Nanobody mutations against a Calditrichota DUF493 protein

The target was a DUF493 domain-containing protein from a Calditrichota bacterium.

Target sequence: MNKKIEDAKIEYPCTWDYKVIGSNYKNVENAIKSILSEKKYTSKKSNMSSKGTYVSVSVSLVVENEDIRNKIFNDLKQHENIKMVL

Starting nanobody, numbered sequentially rather than by an antibody scheme: QVQLVESVGGLVQPGDSLRLSCAASGPTSSIRITAWFRQVPGKEREFVSHIFREGFTDYADSVEGRFTISRDSAKRTVYLQMNTLAPEDTAAYYCAASLRNYGRWTSPDFYDSWGQGTLVTVSS

Co-folded model of the target and the binder:
Amino acid sequence: MNKKIEDAKIEYPCTWDYKVIGSNYKNVENAIKSILSEKKYTSKKSNMSSKGTYVSVSVSLVVENEDIRNKIFNDLKQHENIKMVL
Amino acid sequence: QVQLVESVGGLVQPGDSLRLSCAASGPTSSIRITAWFRQVPGKEREFVSHIFREGFTDYADSVEGRFTISRDSAKRTVYLQMNTLAPEDTAAYYCAASLRNYGRWTSPDFYDSWGQGTLVTVSS
Repeated sequence: MNKKIEDAKIEYPCTWDYKVIGSNYKNVENAIKSILSEKKYTSKKSNMSSKGTYVSVSVSLVVENEDIRNKIFNDLKQHENIKMVL
Repeated sequence: QVQLVESVGGLVQPGDSLRLSCAASGPTSSIRITAWFRQVPGKEREFVSHIFREGFTDYADSVEGRFTISRDSAKRTVYLQMNTLAPEDTAAYYCAASLRNYGRWTSPDFYDSWGQGTLVTVSS
């Protein structure tokens, strides 16, 4: 009954999604481009169902292993122009 | 365990609108993402739309601009408003929920709970 153990069953390489939230589309997209510059990824602007004070970009790419997946998450989360990564 | 129940679908004409609802019960505060999928017989379930607990939404390209996902948290219900329906929208529609907000959200395998499905038929 371990939630973390279930996540460890992920087979790599695999496609992974990140939802990247900030105050401004251009700044969020530039941050994504900077962090993922050499990698193949797709991105799409997404919306807020209510109270749209933030903007959101959905990012999808193939990640080779858990370390790369986590590094991307942390790099995005720590970027000054990114409020939240989901 | 989270349980999901979709509203009754229907038979409609091209250009019509239809609103589906997905009522959730059980530990609904644990839901991170609610999504709609659809399935044409003989094909895999395809992503239609999702809504995150934080309110962020997204749509498959084929439905964007025509479909709107929304949530009434007080009623524990997620809706799919389907406008400008076309014959290619004919499918069984499924509500799904995940307790995770990380992974591949457009994959059916990401979702832990599923409704029974409801048929929407758009006449040709």

All structures and binding changes described here were computed, and none was observed experimentally.

Round 1. The starting nanobody, the first template, received Thr57 to Ile in CDR2 and Trp105 to Phe in CDR3. Thr57 had hydrogen-bonded to the backbone of target Asn47, and Trp105 had covered target Asp17, Tyr18 and Lys19. Predicted affinity was essentially unchanged, so the template stayed. Ile57 traded a side-chain hydrogen bond for packing on target Asn47, while Phe105 touched only Asp17. Both kept their backbone hydrogen bonds, which may explain the tolerance.

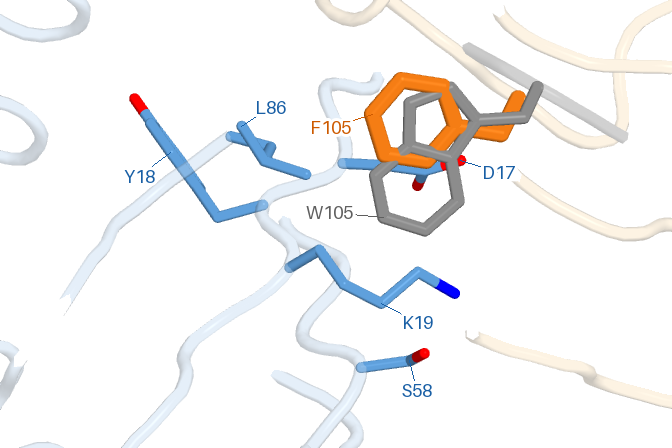
Trp105 to Phe near target Asp17, Tyr18 and Lys19, with the old side chain gray, the new one orange and target residues blue. These views use one predicted model apiece and draw its polar contacts as dashes; the discussion ignores those that don't recur across predictions.

Round 2. Phe52 to Tyr added a hydroxyl to a CDR2 ring that rested on target Lys19 and Leu86. The calculation strongly disfavored it, and it was dropped. No reliable binding pose emerged, so there were no contacts to explain the result.

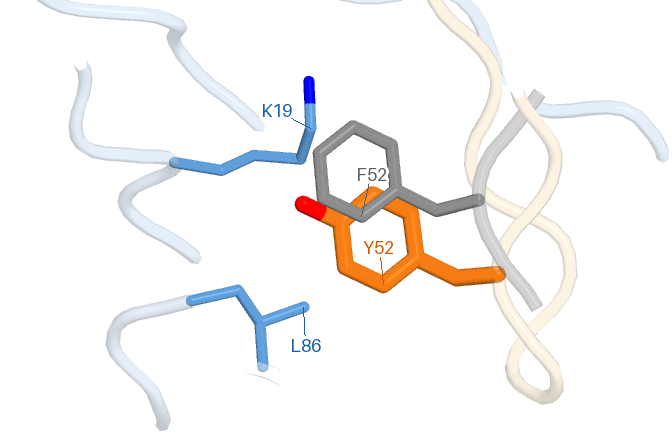
Phe52 to Tyr beside target Lys19 and Leu86.

Round 3. Phe56 to Tyr and Thr106 to Tyr were combined with Thr57 to Ile and Trp105 to Phe. In CDR2, Phe56 had lain against target Lys19, Ile21, Met48, Ser56 and Leu86; in CDR3, Thr106 had only grazed target Asp17. A large predicted gain made this the template. Tyr56 kept the same neighbors, whereas Tyr106 packed on target Asp17, bonded to it through the backbone and hydrogen-bonded to target Ser58. Those additions made Tyr106 a plausible contributor, though it was not tested alone.

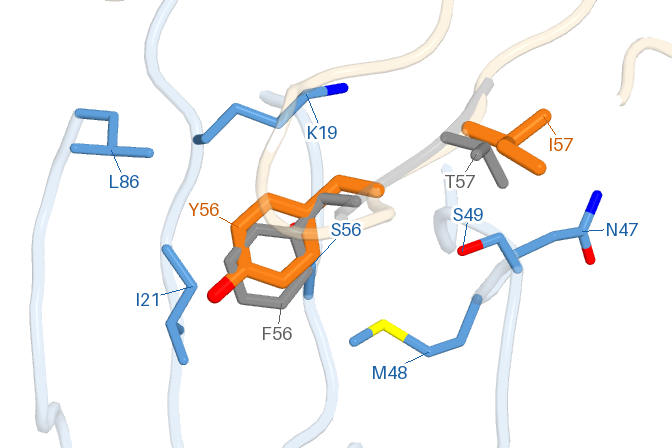
Phe56 to Tyr and Thr57 to Ile near target Ile21, Asn47, Met48 and Ser49.

Round 4. Tyr106 to Leu replaced the ring that contacted target Asp17 and Ser58. Predicted affinity was much lower, and Tyr106 was retained. Leucine still engaged target Asp17 but could not hydrogen-bond to Ser58. A long, flat side chain with a polar tip probably suited this polar strand surface better than a branched hydrocarbon.

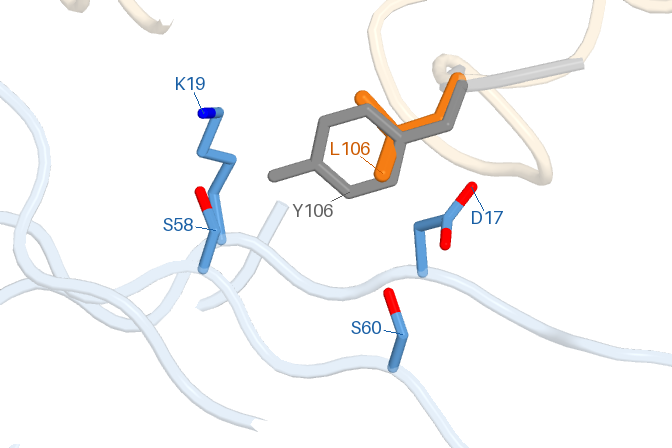
Tyr106 to Leu near target Asp17 and Ser58.

Round 5. Phe52 to Tyr was tried on the current template, again replacing the ring against target Lys19 and Leu86. This time the calculation favored it, and it was carried forward. Tyr52 kept both partners, but CDR3 contacts shifted: Tyr102 gained packing on target Trp16 and Phe73, Phe105 reached target Ser58, and Tyr106 lost its bond to that serine. The benefit may therefore have been indirect, and the contrast with round 2 suggested that it depended on the surrounding sequence.

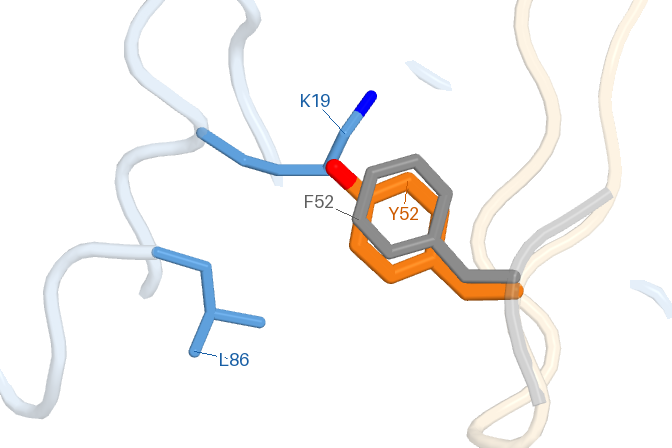
Phe52 to Tyr with target Lys19 and Leu86.

Round 6. Phe105 to Trp restored the original residue where phenylalanine covered target Asp17, Tyr18, Lys19 and Ser58. The result was a large predicted loss, so Phe105 stayed. Tryptophan lacked the contact with target Ser58, and binder Tyr102 came away from target Trp16 and Phe73. The bulkier ring, acceptable in the starting design, apparently fitted the altered loop poorly.

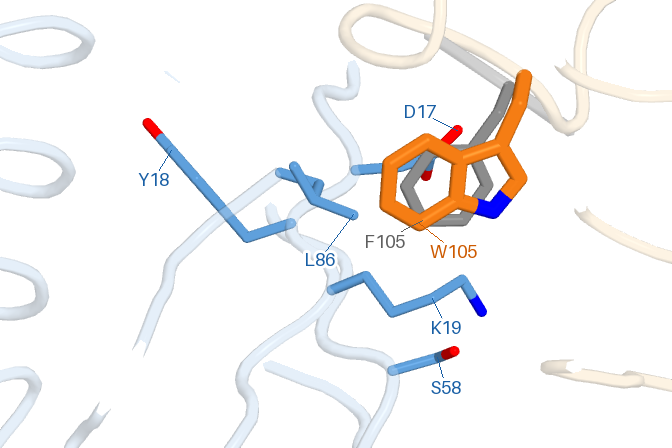
Phe105 to Trp over target Asp17, Tyr18, Lys19 and Ser58.

Round 7. Tyr102 to Gly removed a CDR3 side chain that packed on target Trp16, Phe73 and Leu86 and hydrogen-bonded to Arg69. The calculation registered little difference, and the template was kept. Gly102 only brushed target Leu86, but binder Asn101 settled against that leucine and Gly103 formed a backbone hydrogen bond with target Asp17. These adjustments may have compensated for the missing ring.

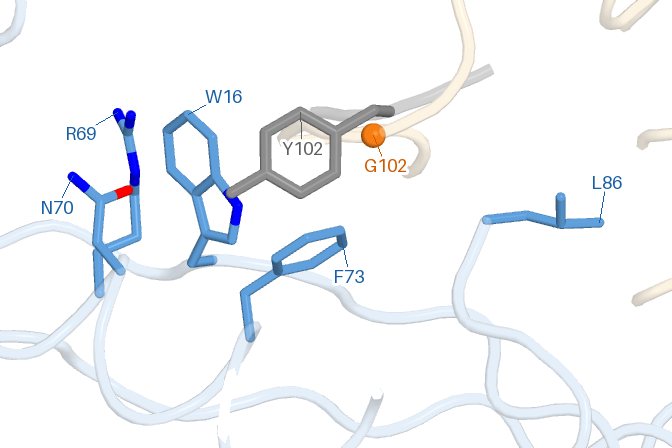
Tyr102 to Gly near target Trp16, Arg69, Phe73 and Leu86.

Round 8. Gly55 to Thr in CDR2 was paired with Asn101 to Thr in CDR3. Gly55 had bonded backbone to backbone with target Ser49, while Asn101 had scarcely reached target Leu86. The pair was heavily disfavored by the calculation and was discarded. Thr55 added contacts with target Met48 and Ser49, and Thr101 remained marginal, though binder Tyr102 and Phe105 each lost some packing. Threonine might have strained a turn suited to glycine, but the two mutations were not separated.

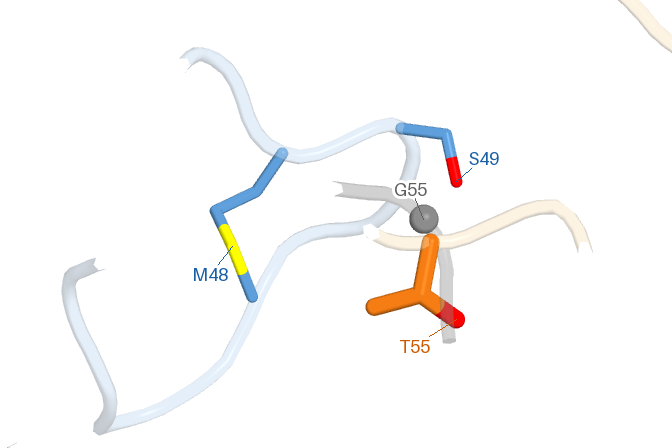
Gly55 to Thr beside target Met48 and Ser49.

Round 9. CDR3 received Tyr102 to Ser, Gly103 to Glu, Phe105 to Tyr and Tyr106 to His. Tyr102 had occupied the patch around target Trp16, Gly103 had skirted target Glu6, Trp16 and Asp17, and Phe105 and Tyr106 had both gripped Asp17. Predicted affinity fell sharply, leaving the template in place. The variant had no trustworthy pose. A glutamate near two target acids could have been repelled, but no single mutation could be blamed.

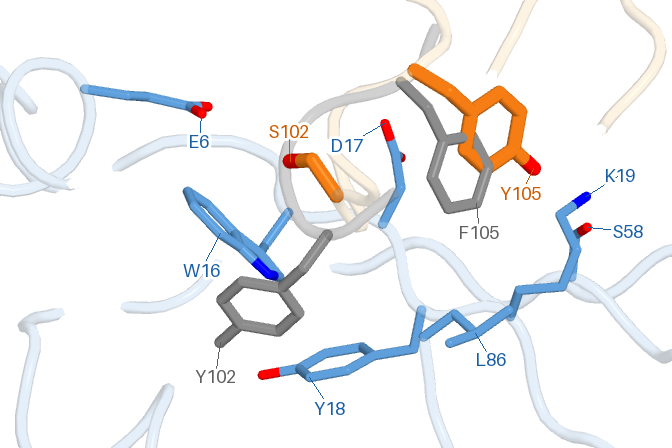
Tyr102 to Ser and Phe105 to Tyr, overlaid on the template's pose, near target Trp16, Asp17, Tyr18 and Lys19.

Round 10. Ile33 to Val in CDR1 accompanied Asn101 to Thr. Ile33 had no consistent target contact, and Asn101 only a faint one with target Leu86. The combination gave a predicted gain and became the template. Val33 still made no steady contact, but Thr101 packed on target Leu86, plausibly through its methyl group, and binder Tyr102 gained a hydrogen bond to target Trp16. Neither mutation was isolated, although threonine's acceptance here cast more suspicion on Thr55 in round 8.

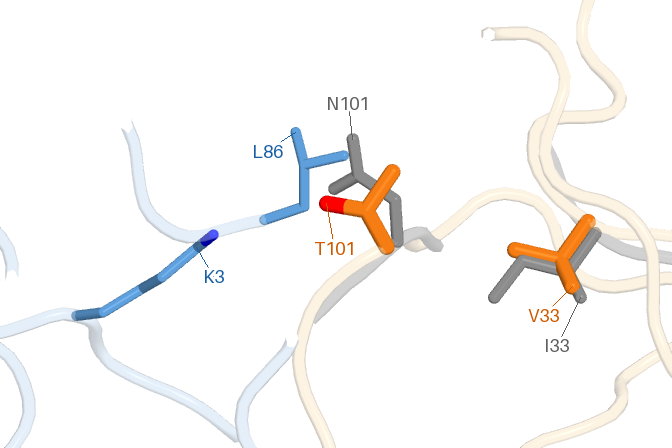
Asn101 to Thr and Ile33 to Val, with target Lys3 and Leu86.

Round 11. The mutations were Tyr56 to Phe, Ile57 to Thr, Asp58 to Glu and Thr101 to Glu. Tyr56 had packed around target Ile21 and Met48, Ile57 on Asn47 and Ser49, and Thr101 on Leu86. Asp58, in CDR2, had formed a salt bridge with target Lys19 and hydrogen bonds with Ser46 and Ser58. The calculation strongly disfavored the set, and none was kept. Glu58 preserved the salt bridge but lost target Ser46, while Phe56 and Glu101 both lost packing on target Leu86. Weaker coverage of that leucine was one possible cause among several.

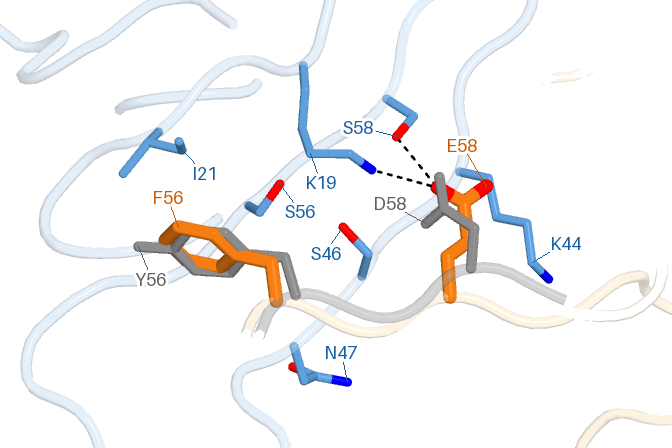
Tyr56 to Phe and Asp58 to Glu near target Lys19, Ile21, Ser46 and Ser58.

Round 12. Thr101 to Tyr enlarged the residue resting on target Leu86. Predicted affinity was lower, so threonine remained. Tyr101 still packed on the leucine, but binder Tyr102 lost its contacts with target Lys3 and Trp16. The extra bulk probably disturbed the loop without adding a partner of its own.

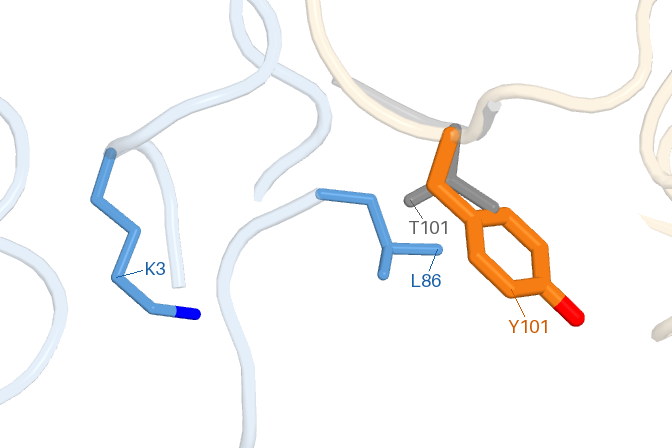
Thr101 to Tyr near target Lys3 and Leu86.

Round 13. Phe105 to Leu exchanged the ring spanning target Asp17, Tyr18, Lys19 and Ser58 for an aliphatic side chain. A large predicted loss followed, and the template stood. Leu105 contacted only target Asp17, and binder Tyr102 and Arg104 each lost a hydrogen bond. Together with round 6, this suggested that phenylalanine had the size and flatness the loop now needed.

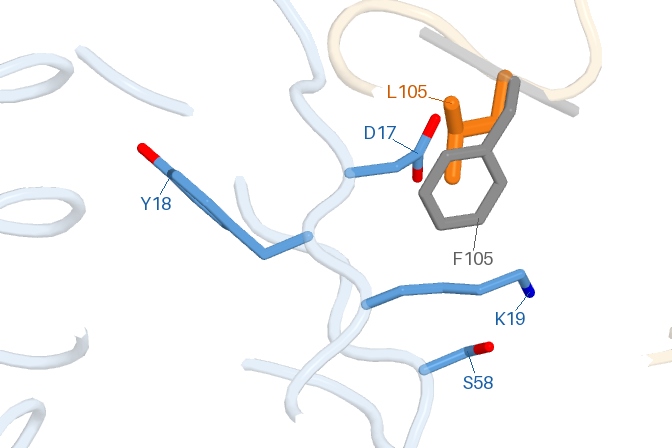
Phe105 to Leu over target Asp17, Tyr18, Lys19 and Ser58.

Round 14. Gly55 to Asn, Tyr56 to Glu, Ile57 to Met and Tyr106 to Phe were made together. Gly55 and Ile57 had paired with the backbone of target Ser49 and Asn47, Tyr56 had covered target Ile21, Met48, Ser56 and Leu86, and Tyr106 had held target Asp17. Predicted affinity was far lower, and the set was dropped. The backbone bonds survived, and Glu56 gained a salt bridge to target Lys19 but left Ile21 and Leu86. Polar contacts may have been a poor substitute for hydrophobic packing, though the other mutations could also have contributed.

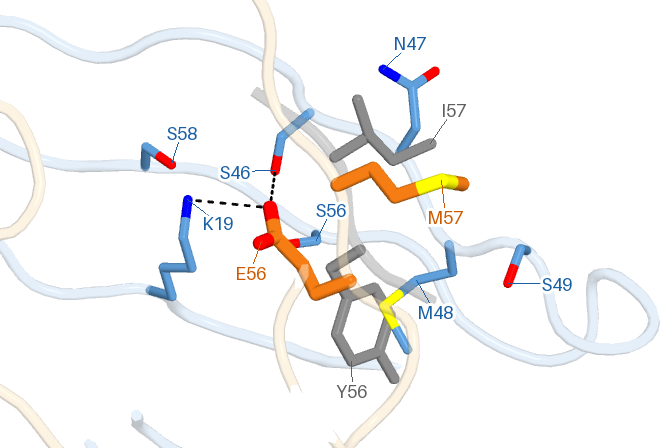
Tyr56 to Glu and Ile57 to Met near target Lys19, Asn47, Met48 and Ser49.

Round 15. Arg104 to Glu reversed the charge of a CDR3 residue that hydrogen-bonded to the backbone of target Thr15 and packed on Trp16. The predicted loss was large, and arginine was retained. Glu104 kept the packing but not the bond. Its carboxylate was probably also unwelcome near target Asp17, the arginine's salt-bridge partner in the starting design.

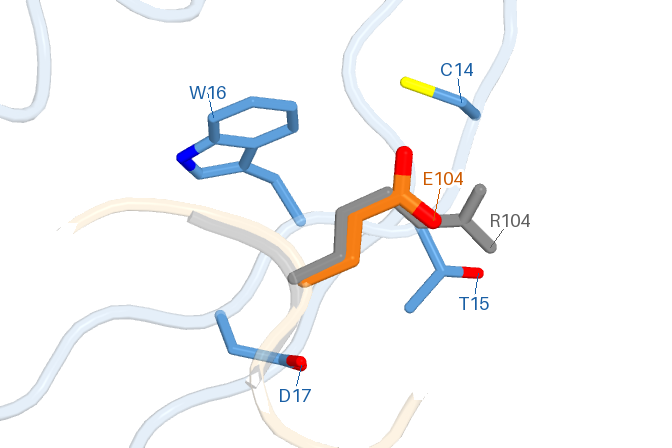
Arg104 to Glu near target Thr15, Trp16 and Asp17.

Round 16. Tyr56 to Phe removed the hydroxyl from the ring against target Ile21, Met48, Ser56 and Leu86. Predicted affinity held about level, and the template stayed. Phe56 kept the same partners, suggesting that the ring mattered more than the hydroxyl.

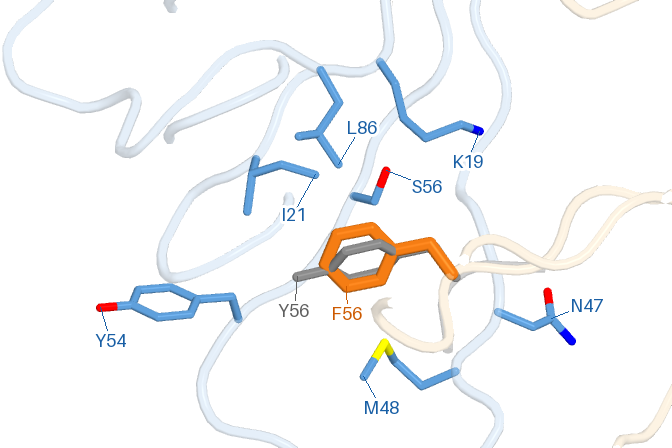
Tyr56 to Phe near target Ile21, Met48, Ser56 and Leu86.

The best design came from round 10, with a confidently modelled interface and much higher predicted affinity than the start. It carried Val33, Tyr52, Tyr56, Ile57, Thr101, Phe105 and Tyr106.

Final sequence: QVQLVESVGGLVQPGDSLRLSCAASGPTSSIRVTAWFRQVPGKEREFVSHIYREGYIDYADSVEGRFTISRDSAKRTVYLQMNTLAPEDTAAYYCAASLRTYGRFYSPDFYDSWGQGTLVTVSS

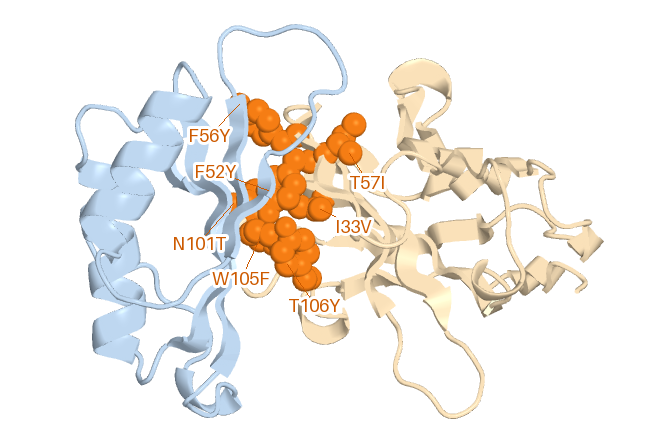
The final complex, with the target pale blue, the binder pale orange and side chains that differ from the start as orange spheres.

Against this target, the predictions favored aromatic side chains laid across its strands: Tyr52 on target Lys19 and Leu86, Tyr or Phe at binder position 56 on target Ile21 and Met48, and Phe105 and Tyr106 around target Asp17. They also favored Arg104 by target Thr15, and a compact Thr101 on target Leu86 in company with Val33. Binder Tyr102 made broad contacts but was dispensable in the one template where it was changed alone.

The preferred design also kept backbone pairing from Gly55 and Ile57 to target Ser49 and Asn47. Binder His50 and Asp58 engaged target Lys19, and framework Asp61 and Glu64 met target Lys44, though none of these was tested alone.

In the improved templates, the predictions argued against Leu or Trp at binder position 105, Leu at 106, Tyr at 101 and Glu at 104. Replacing Gly55 or placing an acid at 56, 101 or 103 also looked unfavorable, but only in combinations.